# Changing a nanobody against a spore coat protein

The target is a spore coat protein from Xanthomonadales: MFQKKVALAVALMSLSGFAMGAPGATASSSFQVKLTISKACSVSTSGLLDLGTVSADSTNDVTQNASNINVKCSKTTAYKIGLKPGSNSANGTGTMAGSSGNTDTVSYALYQDAANSSPWGNTAGTNTKDAVGNGTTQNYTVYGKVLGTSLNVTPDVYTDTVAVTVTY

The starting nanobody, numbered sequentially along its chain, is: QLQLVESGGGLVQAGGSLRLSCTASGSAYAMGWFRQGPGKEREFVASIDLTDGSTYYVDSVKGRFTISRDNAKNTLYLQMNSLKSEDTAVYYCAAGRDSGTGAYDHWGKGTRVTVSS

The predicted pose of the binder on its target:
Amino acid sequence: MFQKKVALAVALMSLSGFAMGAPGATASSSFQVKLTISKACSVSTSGLLDLGTVSADSTNDVTQNASNINVKCSKTTAYKIGLKPGSNSANGTGTMAGSSGNTDTVSYALYQDAANSSPWGNTAGTNTKDAVGNGTTQNYTVYGKVLGTSLNVTPDVYTDTVAVTVTY
Amino acid sequence: QLQLVESGGGLVQAGGSLRLSCTASGSAYAMGWFRQGPGKEREFVASIDLTDGSTYYVDSVKGRFTISRDNAKNTLYLQMNSLKSEDTAVYYCAAGRDSGTGAYDHWGKGTRVTVSS
Repeated sequence: MFQKKVALAVALMSLSGFAMGAPGATASSSFQVKLTISKACSVSTSGLLDLGTVSADSTNDVTQNASNINVKCSKTTAYKIGLKPGSNSANGTGTMAGSSGNTDTVSYALYQDAANSSPWGNTAGTNTKDAVGNGTTQNYTVYGKVLGTSLNVTPDVYTDTVAVTVTY
Repeated sequence: QLQLVESGGGLVQAGGSLRLSCTASGSAYAMGWFRQGPGKEREFVASIDLTDGSTYYVDSVKGRFTISRDNAKNTLYLQMNSLKSEDTAVYYCAAGRDSGTGAYDHWGKGTRVTVSS
């Protein structure tokens, strides 16, 4: 019946199913097969965000976009995309520099959306873009803006390098 | 203009349960929950792919939290069981409406969950 007191008895060998001569007592054991697959992400960029050519006497804001960020993260991997201008600013703003000897700069801002309402910076949980990977490449568009009040500078080509960081 | 409105936050003792709700004003490809604890960055909690019903969870909540959707009411739920003090956070409902990205671009204002010991 109940095994607590009977378990005392080696004599116990006899009983539970009450079926002596049942086909085959079975003894069983097991082992695990184990594979560990870790999270993985990669990021690449294609091309540049080209704000174009404008006259130094223009007072119009300059806006452009580029779908130049590609992220591939393993399935179900949460990640954040941060943008860091050459200044290491975390708030989505930077400055572009001209050629050697030119001390003028042009300030610019980066946005997550076409309406320029959500800055794209590098402060996790505030101005990064939050996403979840699906094992395929996901493509993101960066929106850039220069204020028309920032255009009275030495005619030149102004550039800055933006680091793209994926945190997972 | 997708609007997301959370509810169901509150104060609960450790080991207790809460159910969060999020009502959406339109459609999305995915919905999920994120949370931000005191002094921490916002983190992913759970999501559901609205095209095939697949669910995903951060490891720290697996087995304790369940994400679900009421298909008739455009309402997302997070059932939170066996709550721990480290689950204390503002919980945000989020939605992705761009099928080409993994991004959650639409956010609710959040609902506060406090787990007392």

Every structure and binding outcome here is a computed prediction, with no measured affinity behind it.

What's the likely effect of G102A with D105E? Both lie in the nanobody's third binding loop, CDR3, where the G102 backbone hydrogen-bonds to the target's V132 and Y140, and D105 forms a salt bridge with target K129. Likely a large loss in binding. The variant finds no reliable position on the target. The loop may need glycine's small size or aspartate's shorter reach, but this step cannot separate the two.

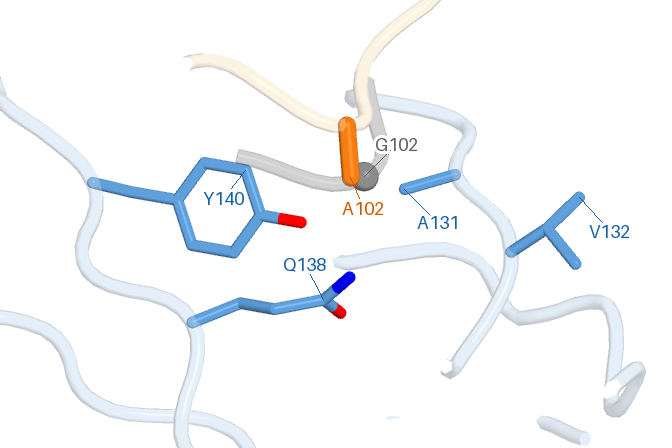
G102A, with the old residue in gray, the new in orange, and target A131, V132, Q138 and Y140 in blue. Dashes in these pictures mark polar contacts in a single prediction; the text follows the consensus of the predictions, so the two can differ.

How does Y104R with D105Y compare with the working design, still the starting sequence? Y104 pairs its backbone with target D130 and rests against target V132, while D105 supplies the salt bridge. It probably underperforms by a wide margin. No convincing complex forms, perhaps because both changes make the loop more positive near target K129.

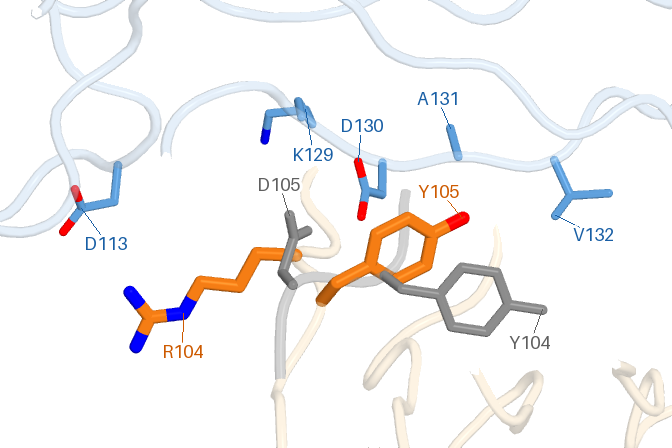
Y104R and D105Y laid onto the earlier pose, near target K129, D130 and V132.

What binding outcome follows from Y56R with G102R? Y56, at the end of CDR2, leans on target T76, and G102 bonds to target V132 and Y140. Severely impaired binding is predicted. The nanobody's placement becomes uncertain. An arginine may not fit where the backbones meet, though either change could be responsible.

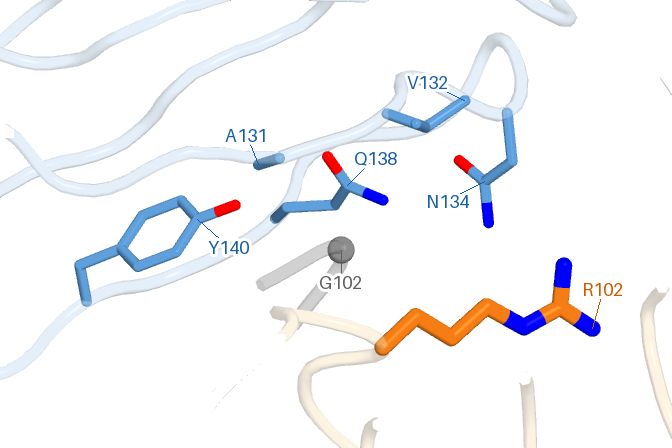
G102R laid onto the earlier pose, near target V132, Q138 and Y140.

What should we expect from G100N with Y104F? G100 only grazes target Q138 and N139, while Y104 lies along target D130 and V132. Likely a gain in binding, so both changes enter the working design. N100 grazes the same residues, and F104 keeps the backbone bond and packing without tyrosine's hydroxyl. These contacts don't explain the gain or show which change brings it.

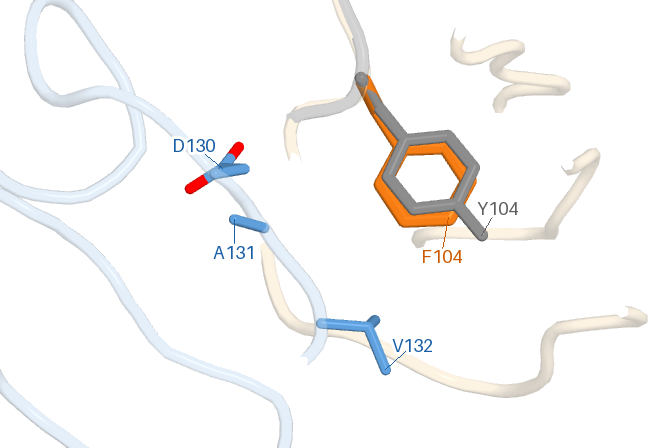
Y104F beside target D130, A131 and V132.

How does G96D with F104Y measure up? G96, early in CDR3, has no lasting target contact, and F104 meets target D130 and V132. It probably falls far short of the working design. No dependable binding arrangement emerges. Since the starting design docks with tyrosine at 104, suspicion falls on the aspartate, which may disturb the loop's shape.

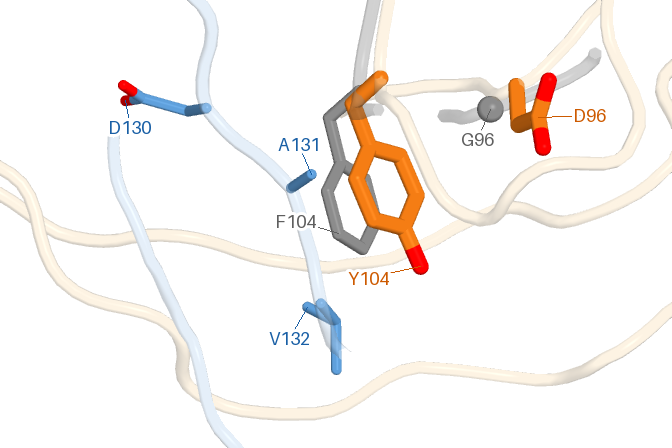
G96D and F104Y with target D130, A131 and V132.

What becomes of binding with G102L alone, replacing the glycine bonded to target V132 and Y140? It is predicted to be badly impaired. The nanobody has no clear resting place, and here a single change is responsible. Glycine allows close approaches and unusual backbone angles, either of which leucine could prevent.

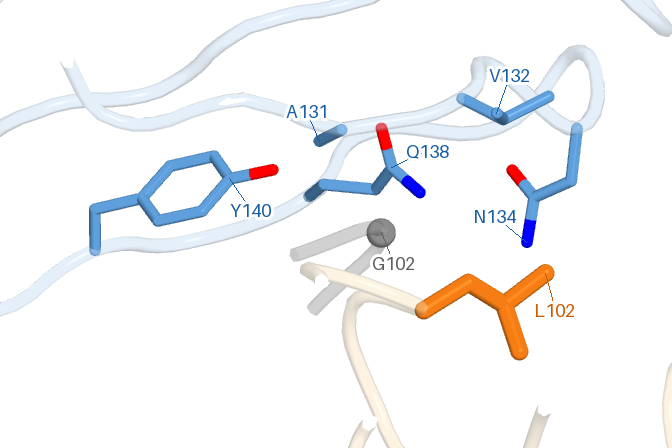
G102L near target V132, Q138 and Y140.

What's the likely effect of Y29H with A30L, at CDR1 positions that make no regular contact with the target? Likely better binding, and both are carried forward. Neither new residue steadily touches the target. Elsewhere, nanobody R42 settles against target G125 and gives up a backbone hydrogen bond to target K80. The benefit may be indirect, as the contacts offer no clear explanation.

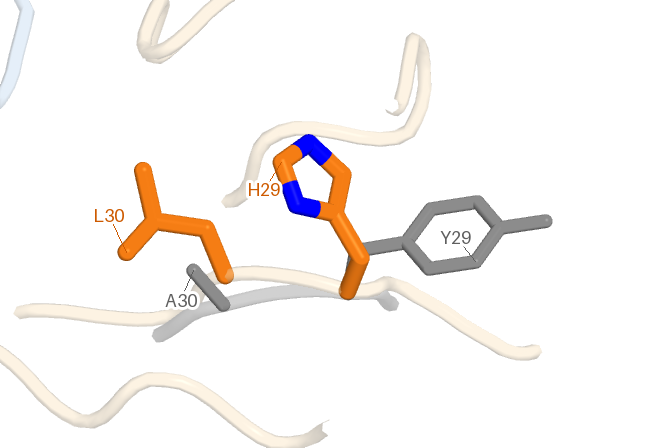
Y29H and A30L, with no target residue close enough to draw.

How does T101Y with F104K fare against the working design? T101 rests on target Y140, and F104 bonds to the target backbone at D130 while covering A131 and V132. It probably does much worse. No trustworthy complex appears. Lysine puts a charge on a nonpolar patch and tyrosine adds bulk beside the tightly fitted glycine, so either could be at fault.

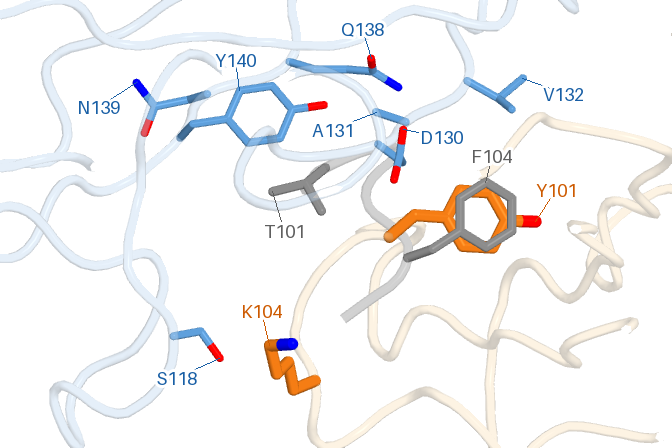
T101Y and F104K laid onto the earlier pose, near target D130, V132 and Y140.

What is the binding outcome of T51S in CDR2 with S99P in CDR3, where neither original residue steadily touches the target? Binding is predicted to be essentially unchanged, and the working design stays as it is. The replacements also stay clear of the target, which may be why they are tolerated.

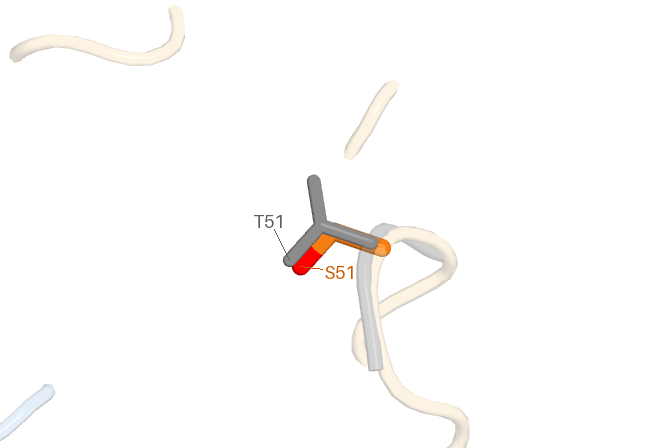
T51S, with no target residue near enough to show.

What are Y56H and A103Y likely to do together? Y56 now hydrogen-bonds to target K39 as well as touching T76, and A103 sits against target K129. Likely a steep loss in binding. H56 keeps only the T76 contact, while Y103 stays against K129 and bonds to target Q112. However, the D105 salt bridge and the bond from G102 to target Y140 disappear, suggesting a displaced loop.

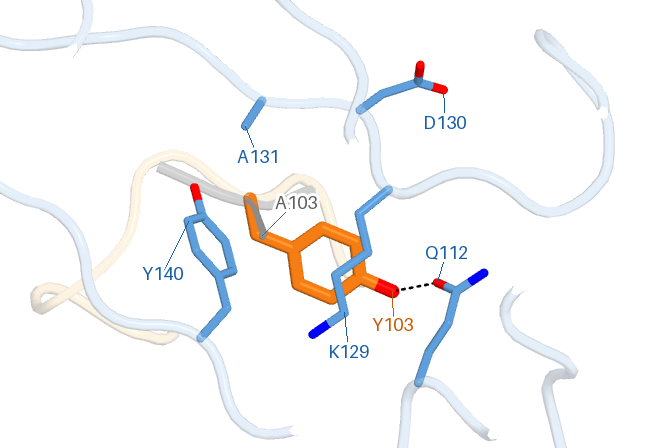
A103Y among target Q112, K129 and Y140.

How does A103Q by itself compare, replacing the small side chain against target K129? It probably underperforms the working design badly. Q103 hydrogen-bonds to target Q112 and K129, and nanobody R42 and Y56 pick up contacts, yet the D105 salt bridge breaks again. Both larger residues at 103 seem to interfere with a charge pair worth more than their new bonds.

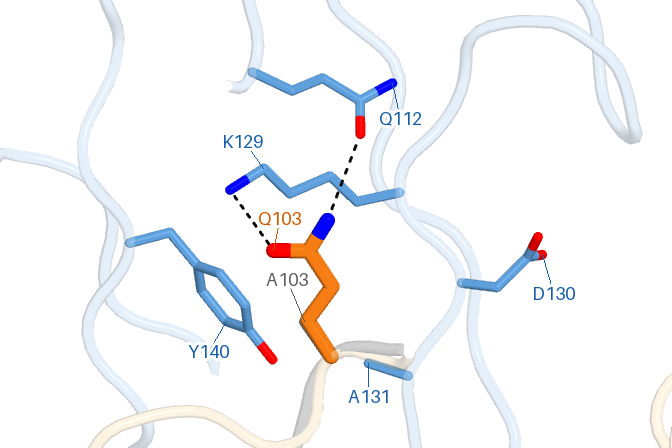
A103Q among target Q112, K129 and Y140.

What happens to binding with Y56L, which removes the tyrosine touching target K39 and T76? Improved binding is predicted, and the change joins the working design. L56 loses the hydrogen bond but nestles against target T76, A78 and V132, and nanobody L30 now reaches V132 too. This largely nonpolar patch appears to suit a compact, branched side chain better than a flat ring.

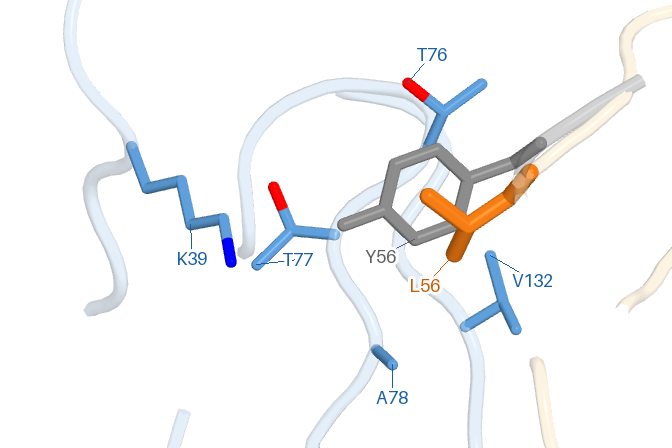
Y56L with target K39, T76, A78 and V132.

What's the likely effect of L56F, given that leucine spans target T76, A78 and V132? Likely a large drop in binding. F56 touches only T76. Nanobody L30 leaves V132, and W107 replaces F104 in packing against target D130. Phenylalanine is also hydrophobic, so shape seems to be what matters.

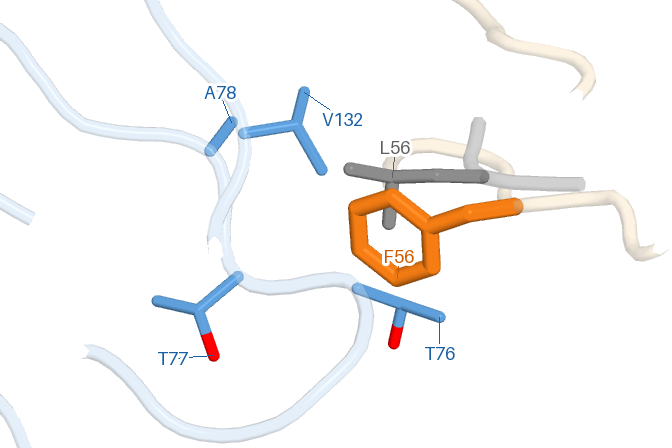
L56F beside target T76, A78 and V132.

How does F104R stand against the working design, whose ring covers target D130, A131 and V132? It probably binds far less well. The variant cannot be placed with any certainty. Arginine might look like a partner for D130, but nanobody R42 already fills that role, and the ring's nonpolar packing is presumably hard to replace.

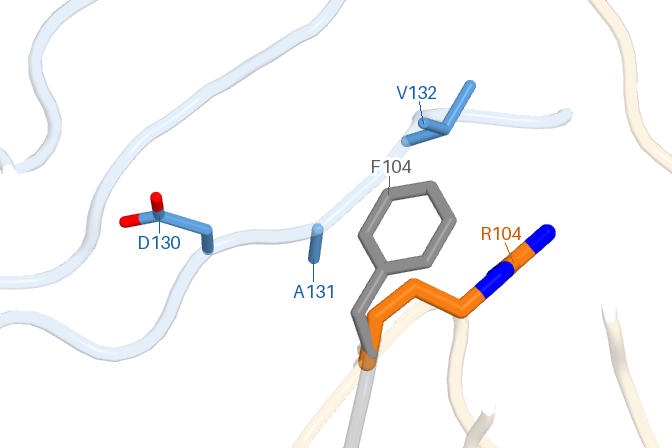
F104R beside target D130, A131 and V132.

How would we characterise L56I, which swaps the leucine on target T76, A78 and V132 for its isomer? Impaired binding is predicted, though less severely than with phenylalanine. I56 misses A78, and a backbone bond that N100 now makes with target N139 is lost, despite added packing from nanobody F44 and W107. Branching nearer the backbone may fit this patch less well.

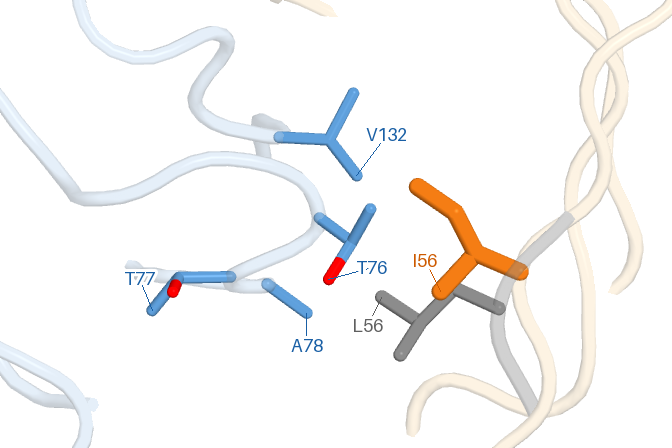
L56I beside target T76, A78 and V132.

What should we expect from L30P, at the CDR1 leucine touching target V132? Likely a major loss in binding. No settled complex is found. Proline restricts the backbone and lacks an amide hydrogen, so it may distort the loop in a way that neither alanine nor leucine does.

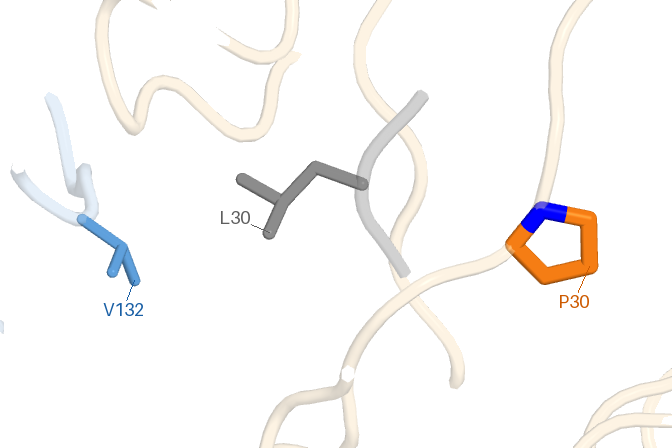
L30P laid onto the earlier pose, near target V132.

How does T55Y with G102A compare? T55 just brushes target T76, while G102 bonds to target V132 and Y140. It probably trails the working design by a long way. Its position on the target is unresolved. Earlier results at 102 point toward the alanine, although T55Y is not tested alone.

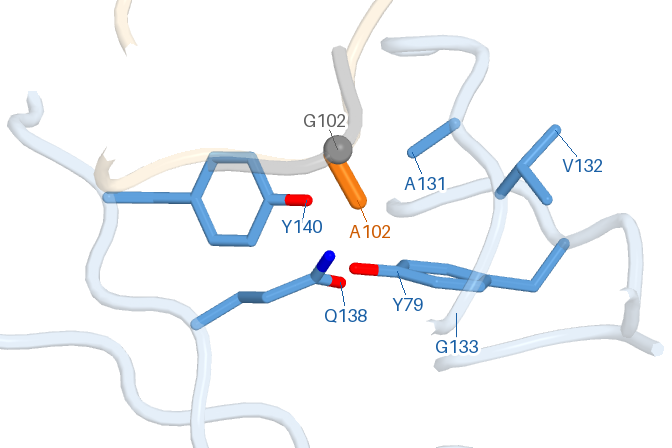
G102A laid onto the earlier pose, near target V132, Q138 and Y140.

What is the outcome of G102S, a small polar replacement for the glycine held against target V132 and Y140? Strongly impaired binding is expected. S102 hydrogen-bonds to target Q138 and the V132 backbone, and nanobody R42, F44 and W107 gain contacts. But the Y140 bond goes, and L30, L56 and N100 lose their links to target V132, A78 and N139, respectively. Even serine seems large enough to shift the interface.

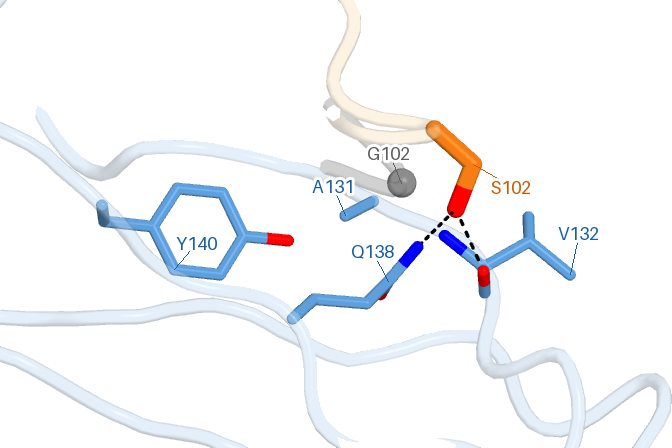
G102S near target V132, Q138 and Y140.

The best design overall carries Y29H, A30L, Y56L, G100N and Y104F, and is predicted to bind far better than the start: QLQLVESGGGLVQAGGSLRLSCTASGSAHLMGWFRQGPGKEREFVASIDLTDGSTLYVDSVKGRFTISRDNAKNTLYLQMNSLKSEDTAVYYCAAGRDSNTGAFDHWGKGTRVTVSS

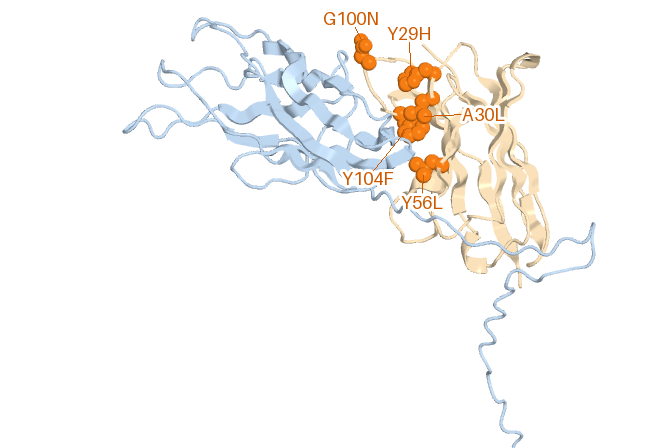
The final complex, with the target pale blue, the nanobody pale orange and the side chains that differ from the start as orange spheres.

Against this target, the predictions favor a CDR3 that lies backbone to backbone along the strand from K129 to V132. On the nanobody, that means glycine at 102, a small alanine at 103, an aromatic ring at 104, and an aspartate at 105 free to pair with target K129. N100 and T101 meet target N139 and Y140 nearby.

They also favor leucine at 56 for the target's T76, A78 and V132 patch, with L30 joining it on V132. The framework residues F34, E41, R42 and F44 complete the modelled interface, including a salt bridge from R42 to target D130, though no step tests them.

The predictions argue against any side chain at 102, bulk at 103, positive charge at 104, a ring or isoleucine at 56, and proline at 30. Here they reward close packing and an intact salt bridge to target K129 over extra side-chain hydrogen bonds.